# A nanobody against a bacterial YCII-related domain-containing protein

A phenylalanine on one of the target's helices lies beside two methionines, forming a nonpolar patch with charged residues around it. The target is a bacterial YCII-related domain-containing protein, possibly just one domain of it, and the binder is a nanobody (VHH). All structures and binding effects here are computed predictions, not experimental results.

Target sequence: MKKYLVLYRSEAALSGMTVSEMFARSTPEQMEAGMGAWRAWHEKCGGAVVDLGAPLDKSTAVAAGSEAPSKTSITGYTLLQAGSLEEAVSLMKDHPHFRAPGASVQILECIAMPGM

Starting nanobody: QVQLQESGGGLEQPGGSLRLSCATSGVLSRFNMMGWYRQAPGKQRELVATFFNGDLTVYADFVEGRFTISRDNAKNTVYLQMNGLRPEDTAVYYCHAMRWNLARLTLPLYWGQGTQVTVSS

Predicted complex (target, then binder):
Amino acid sequence: MKKYLVLYRSEAALSGMTVSEMFARSTPEQMEAGMGAWRAWHEKCGGAVVDLGAPLDKSTAVAAGSEAPSKTSITGYTLLQAGSLEEAVSLMKDHPHFRAPGASVQILECIAMPGM
Amino acid sequence: QVQLQESGGGLEQPGGSLRLSCATSGVLSRFNMMGWYRQAPGKQRELVATFFNGDLTVYADFVEGRFTISRDNAKNTVYLQMNGLRPEDTAVYYCHAMRWNLARLTLPLYWGQGTQVTVSS
Repeated sequence: MKKYLVLYRSEAALSGMTVSEMFARSTPEQMEAGMGAWRAWHEKCGGAVVDLGAPLDKSTAVAAGSEAPSKTSITGYTLLQAGSLEEAVSLMKDHPHFRAPGASVQILECIAMPGM
Repeated sequence: QVQLQESGGGLEQPGGSLRLSCATSGVLSRFNMMGWYRQAPGKQRELVATFFNGDLTVYADFVEGRFTISRDNAKNTVYLQMNGLRPEDTAVYYCHAMRWNLARLTLPLYWGQGTQVTVSS
């Protein structure tokens, strides 16, 4: 089994609206439906979800000699385990995140590091 | 068992002011959202203003700087100061709270009974 980092992305986050602001502007019906859909997806995946992750909000870019608030389309993460990248992609099929326009995910294979 | 009780609604003239209060039986800091929605006749309930995860405040675009949300944590009370009232602000105003549980993926929502705000035309 390999680990896969899933990065949730939203084009709306690039306009400067935080995930907290986007969530707070949702209707109660949208909140309930979204939470229910995520719960159903999580149950379907079972043990394949290593860490359900969290929504992600403020970001800052840091470089040598500088730091500043930054924009990112990344709005959350999940850590999966699967036998292959193809299997990890299959786990994301029909994920509730894709119900929003401009939503996408990026799936990255984690490299096991000996001695770490 | 969270109870929310609104007060301060009433009849006002255009340009007038009202202050809504919402007393809670729970501790304000325990909520992820705590604020105000409104519902005009024939319309869906819509956000007016809310606190989110502590100090973040969110206002609907139609507020246009006229309303201010505030709180008194010692009294477990949230306020909505409404200035520059317009006839289109006529609605039932609901106090609203939400406290999610991400471990169980649940999102309990709490509502008061509402207080009527009427702005004459």

Numbering is sequential along each chain rather than following an antibody scheme. Substitutions are always in the nanobody, and each variant is compared with the parent sequence, the best design up to that point.

## 1. Tyr59 to Ile and Leu105 to Asn

Changing Tyr59 to Ile in CDR2 and Leu105 to Asn in CDR3 makes predicted binding much weaker. In the parent, the Tyr59 backbone hydrogen-bonds to target Arg25. Leu105 rests against target Met35, Arg39, His42 and Leu52, with a backbone hydrogen bond to Arg39. The variant has no reliable pose, and the two effects cannot be separated.

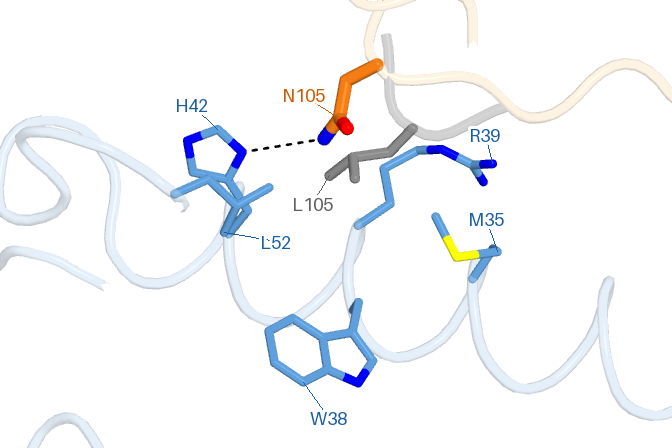
Leu105 to Asn near Met35, Trp38, Arg39, His42 and Leu52, with the old side chain gray, the new one orange and target residues blue. The close-ups each come from a single predicted structure, whose polar contacts are dashed; the text counts only contacts that most of the models share.

## 2. Leu105 to Asp and Leu107 to Met

With Leu105 to Asp and Leu107 to Met, the design ranks far lower. Leu107 normally covers target Phe23, Met31 and Met35, so both substitutions alter CDR3 leucines that meet nonpolar surface. Burying a charge at 105 may be costly, but the pose is too uncertain to tell.

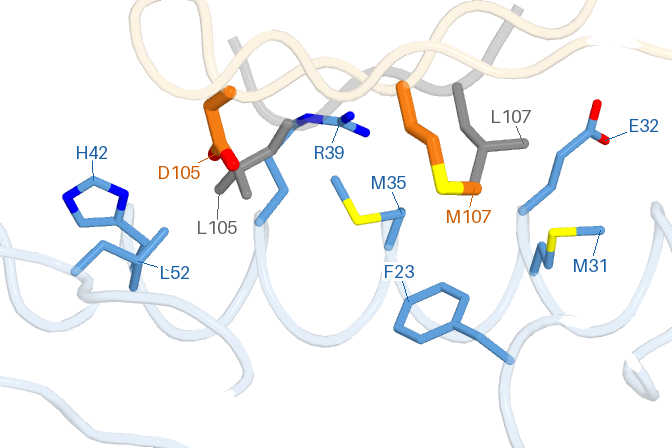
Leu105 to Asp and Leu107 to Met, with target Phe23, Met31, Met35, Arg39, His42 and Leu52.

## 3. Met98 to Leu

Met98 to Leu in CDR3 weakens the modelled interaction. The methionine lies against target Phe23, whereas leucine only grazes Phe23 and Met31, and nanobody Met33 picks up a Phe23 contact. A branched side chain may fit here less well than a flexible, unbranched one.

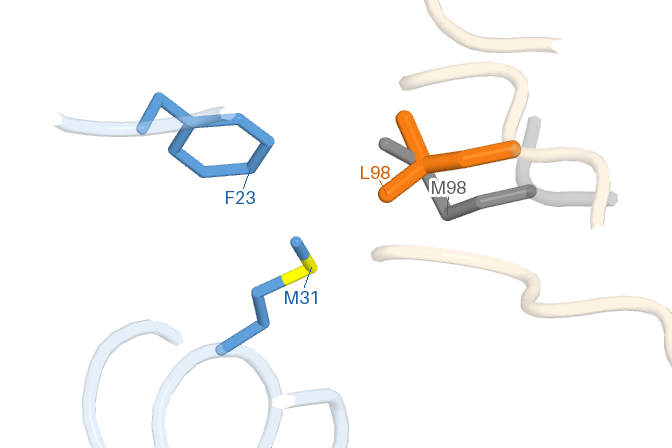
Met98 to Leu beside target Phe23 and Met31.

## 4. Tyr59 to Asp

Tyr59 to Asp is expected to reduce affinity. The backbone hydrogen bond to target Arg25 survives, although nanobody Leu56 loses contact with target Glu21. These contacts offer no clear explanation.

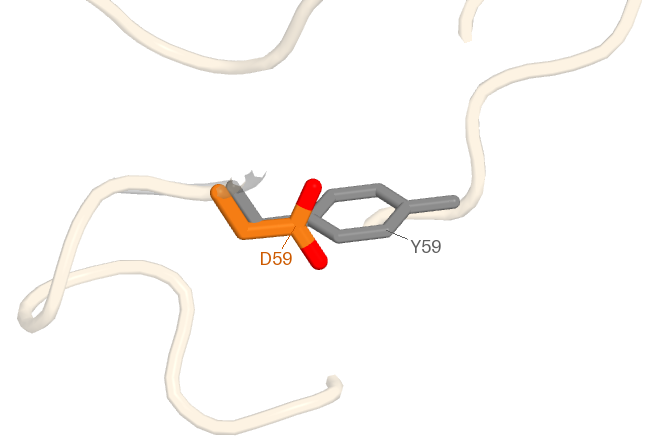
Tyr59 to Asp, with no target residue close enough to draw.

## 5. Leu105 to Ser

The variant with Leu105 to Ser ranks lower. Leucine's contacts with target Met35, Arg39, His42 and Leu52 give way to an uncertain pose. As the only substitution, it suggests that a small polar side chain cannot supply the packing this spot needs.

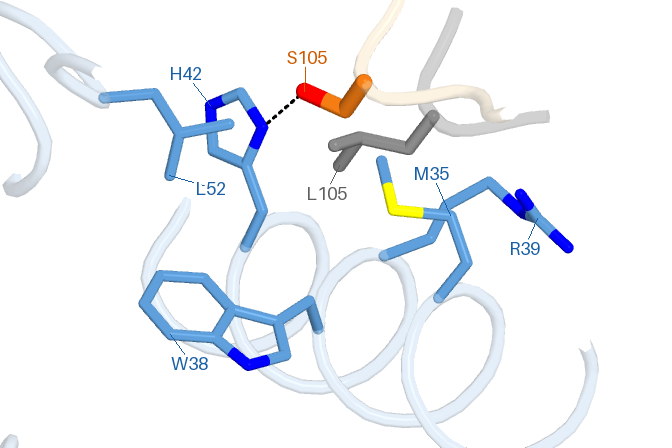
Leu105 to Ser among target Met35, Trp38, Arg39, His42 and Leu52.

## 6. Arg104 to Gln

Arg104 to Gln in CDR3 leaves predicted binding about the same. Both side chains merely brush target Arg39, so the positive charge seems to matter little. Nanobody Met33 loses its contact with target Ala24 at no evident cost. The parent keeps Arg104.

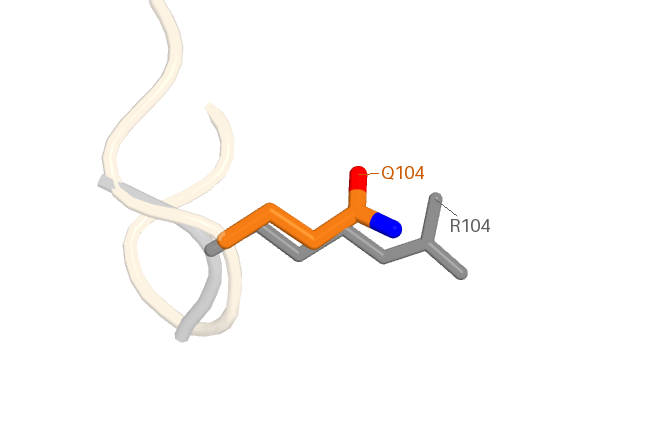
Arg104 to Gln, with no target residue near enough to show.

## 7. Met98 to Gln and Leu109 to Asn

When Met98 to Gln is paired with Leu109 to Asn in CDR3, the modelled interaction gets stronger. Met98 lay against target Phe23, while Gln98 only skims Pro28 and Met31. Leu109 rested on target Pro28 and Glu32, which Asn109 touches lightly. Nanobody Trp100 gains a contact with target Met31 as Met33 loses one.

A polar amide may suit the neighbourhood of charged Glu32 better than leucine, or Trp100 may settle more snugly. Neither substitution can be credited alone, and both enter the parent sequence.

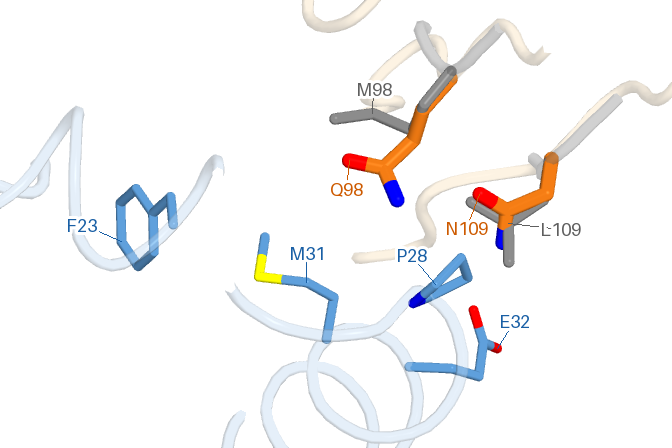
Met98 to Gln and Leu109 to Asn, with target Phe23, Pro28, Met31 and Glu32.

## 8. Leu56 to Gly

Predicted binding is weaker with Leu56 to Gly in CDR2. Leucine lies across target Ser20 and Glu21, but glycine has no side chain and makes no lasting contact. The lost packing is the likely cause.

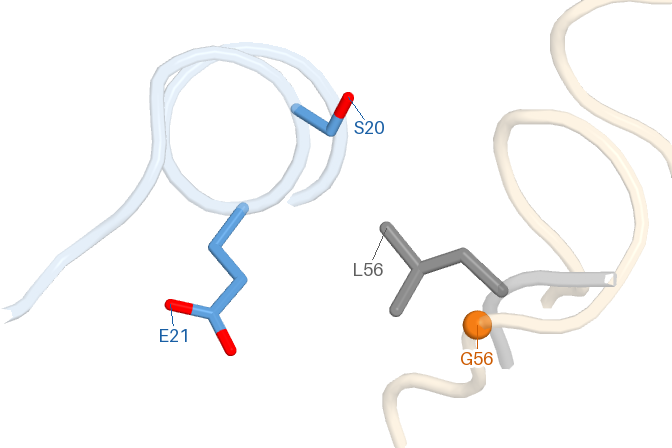
Leu56 to Gly next to target Ser20 and Glu21.

## 9. Leu107 to Val

Leu107 to Val is expected to enhance affinity. In the current parent, leucine meets target Met31, Glu32 and Met35. Valine keeps both methionines and drops Glu32, while nanobody Asn109 now packs against target Pro28. The shorter side chain plausibly covers the nonpolar surface without crowding the glutamate. Val107 is carried forward.

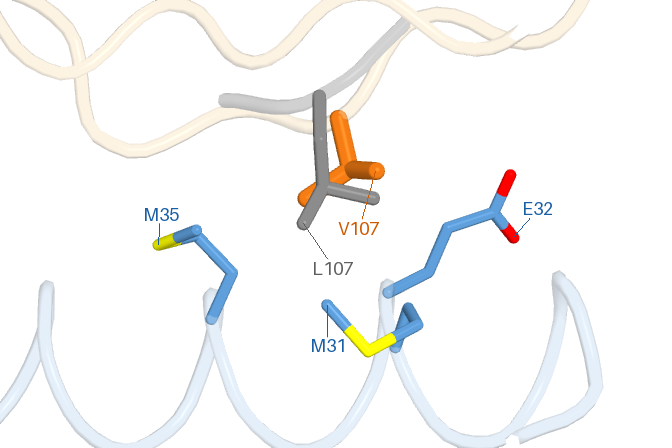
Leu107 to Val, with target Met31, Glu32 and Met35.

## 10. Trp100 to Leu and Val107 to Met

Combining Trp100 to Leu with Val107 to Met in CDR3 makes the modelled interaction much weaker. Tryptophan spans target Phe23 and Met31, whereas leucine scarcely reaches Met35. Met107 keeps valine's contacts with target Met31 and Met35. Elsewhere, nanobody Met33 trades target Ala24 for Met31, and Tyr59 loses its hydrogen bond to Arg25. Removing the broad aromatic ring is a plausible cause, though Met107 may contribute.

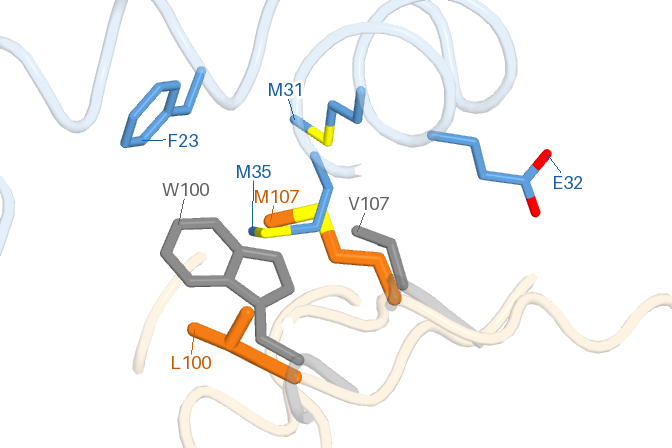
Trp100 to Leu and Val107 to Met, with target Phe23, Met31, Glu32 and Met35.

## 11. Asn109 to Lys

Asn109 to Lys ranks lower. Asparagine packs against target Pro28 and by now hydrogen-bonds to Glu32. Lysine keeps Pro28 and forms a salt bridge with Glu32, but contacts shift along CDR3. Nanobody Leu105 exchanges target Met35 and His42 for Trp38, while Trp100 and Leu102 gain Met35. The salt bridge may not repay this rearrangement.

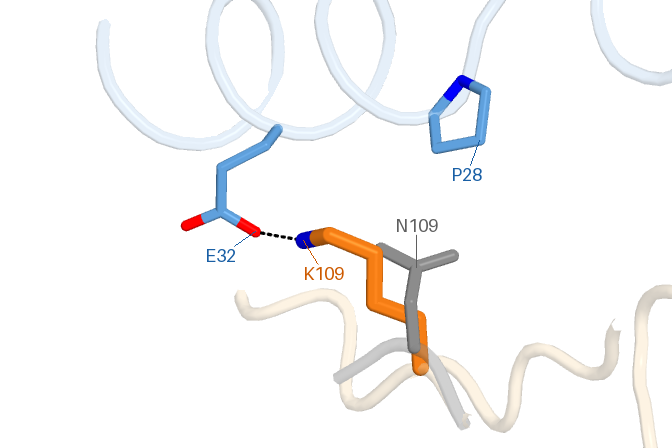
Asn109 to Lys beside target Pro28 and Glu32.

## 12. Trp100 to Leu and Thr106 to Ser

Trp100 to Leu together with Thr106 to Ser is expected to reduce affinity sharply. Position 100 gives up target Phe23 and Met31 for Met35, while either residue at 106 only grazes Met35 and Arg39. Nanobody Val107 gains target Glu32, and the Tyr59 hydrogen bond to Arg25 disappears. Two large drops with different partner substitutions point to the missing tryptophan, although it is not changed alone.

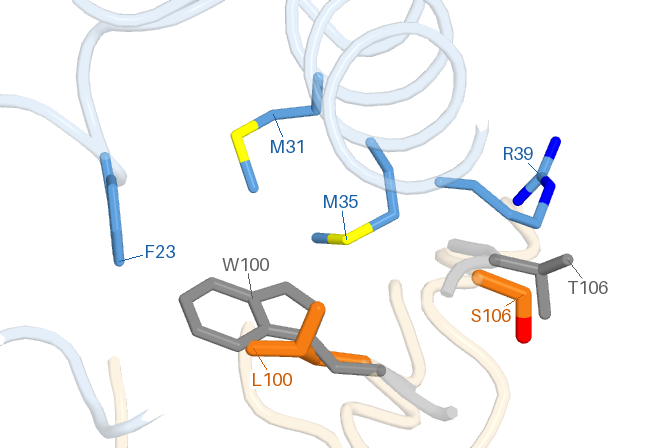
Trp100 to Leu and Thr106 to Ser, with target Phe23, Met31, Met35 and Arg39.

## 13. Tyr59 to Arg

With Tyr59 to Arg, the ranking is essentially unchanged. The backbone hydrogen bond to target Arg25 fades to a faint contact. Aspartate kept that bond and ranked lower, so the bond alone does not seem to govern this position. Tyr59 stays in the parent.

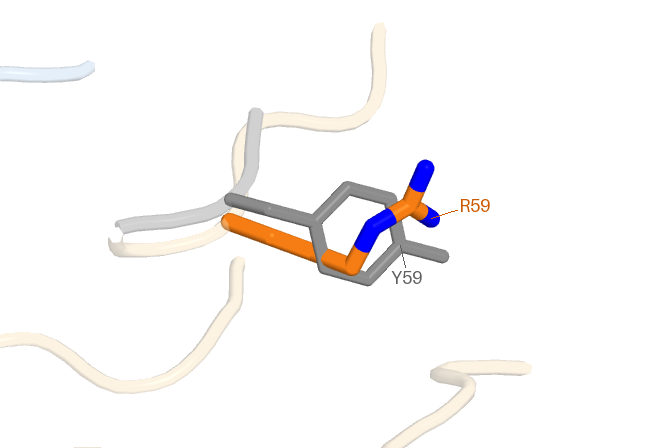
Tyr59 to Arg, with no target residue within drawing range.

## 14. His96 to Ile

The modelled interaction gets weaker with His96 to Ile, at the base of CDR3. Both residues pack against target Pro28. Nanobody Met33 loses target Ala24, and Val107 gains Glu32. A flat ring may suit the proline better, but the contacts do not settle the cause.

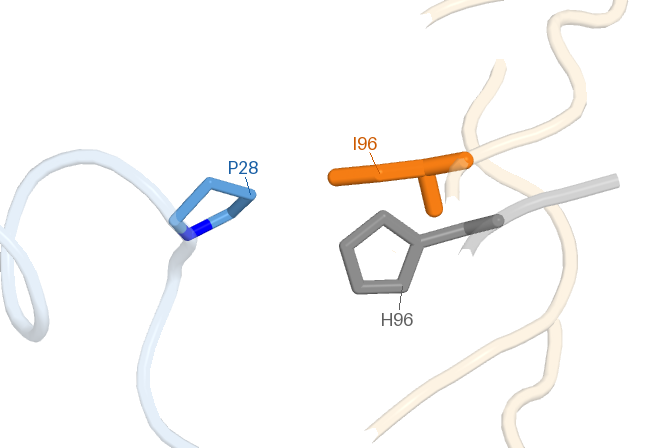
His96 to Ile against target Pro28.

## 15. Leu56 to Glu

Leu56 to Glu gives weaker predicted binding. Packing against target Ser20 and Glu21 disappears, as does the hydrogen bond from nanobody Tyr59 to Arg25. Repulsion from Glu21 may contribute, but the similar result with glycine suggests that losing leucine's nonpolar contact is enough.

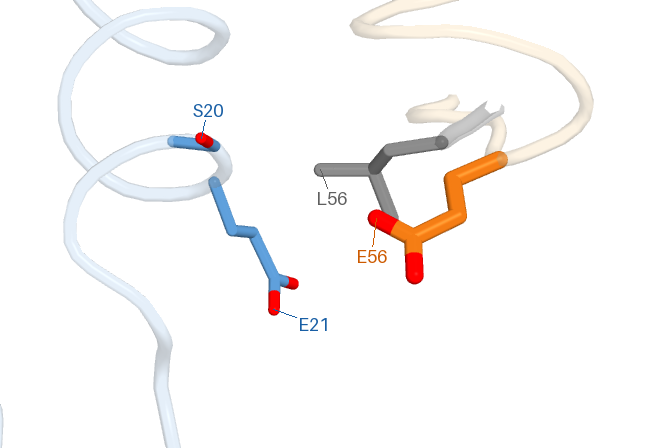
Leu56 to Glu near target Ser20 and Glu21.

## 16. Arg104 to Val and Leu105 to Asn

The design carrying Arg104 to Val and Leu105 to Asn ranks much lower. Position 104 still barely reaches target Arg39. Asn105 touches Arg39 and makes a backbone hydrogen bond to it, but lacks leucine's contacts with Met35, His42 and Leu52. Nanobody Trp100 and Leu102 gain target Met35. Given the serine result, the lost leucine packing is the likelier cause.

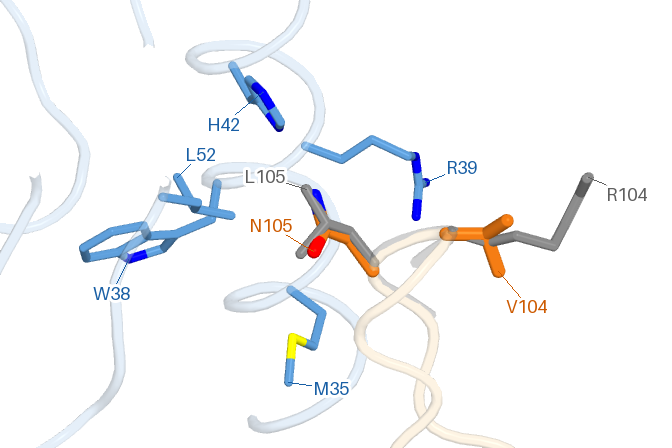
Arg104 to Val and Leu105 to Asn, with target Met35, Trp38, Arg39, His42 and Leu52.

## 17. Arg104 to Tyr and Thr106 to Gln

Arg104 to Tyr with Thr106 to Gln weakens predicted binding. Before and after, position 104 just brushes target Arg39, and 106 brushes Met35 and Arg39. The contacts do not account for the drop, which might reflect the shape of the loop.

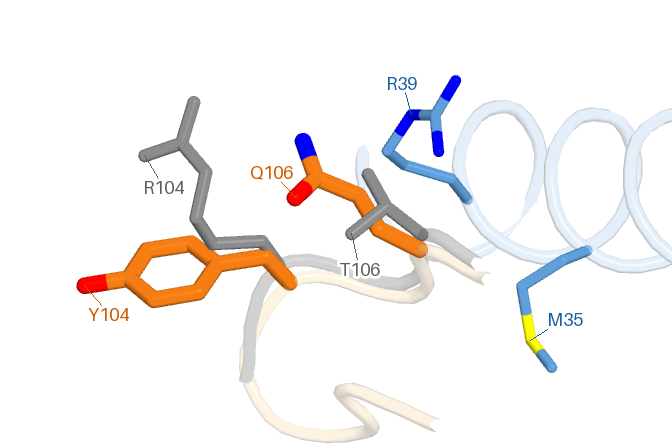
Arg104 to Tyr and Thr106 to Gln near target Met35 and Arg39.

## The resulting design

The best design is variant 9, which carries Met98 to Gln, Leu107 to Val and Leu109 to Asn. It ranks far higher than the starting nanobody, and its predicted interface is moderately confident.

Final nanobody: QVQLQESGGGLEQPGGSLRLSCATSGVLSRFNMMGWYRQAPGKQRELVATFFNGDLTVYADFVEGRFTISRDNAKNTVYLQMNGLRPEDTAVYYCHAQRWNLARLTVPNYWGQGTQVTVSS

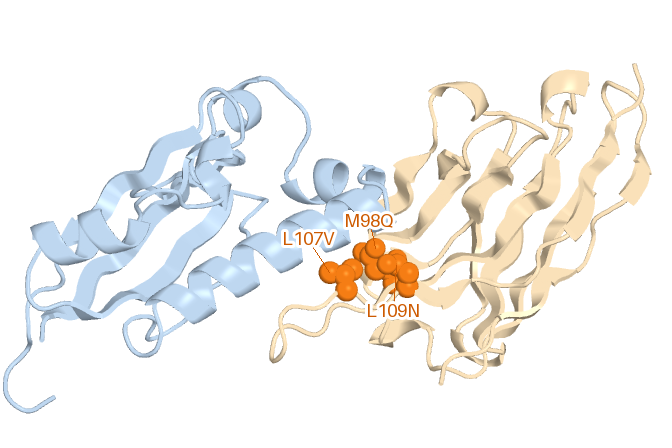
The whole final complex, with the target pale blue, the nanobody pale orange and side chains that differ from the start as orange spheres.

## What this target wants from a binder

The predictions favor nonpolar CDR3 side chains along the target's helical surface. These are a broad aromatic at 100 over Phe23 and Met31, leucine at 105 against Met35, Arg39, His42 and Leu52, and a compact valine at 107 on the two methionines. Beside target Glu32, they favor a short neutral amide at 109, introduced together with Gln98.

In CDR2, the models prefer leucine at 56 against target Ser20 and Glu21. Nanobody Phe52 and Val58, both untested, extend the packing over target Phe23, Ala24 and Arg25. Target Pro28 is covered by nanobody His96, Asn109 and the framework aromatics Tyr37 and Trp111.

The predictions argue against polar residues at 105, leucine at 98 or 100, glycine or glutamate at 56, aspartate at 59 and isoleucine at 96. Lysine at 109 is also disfavored despite its salt bridge, so a new charge pair is best judged by what happens to the packing around it.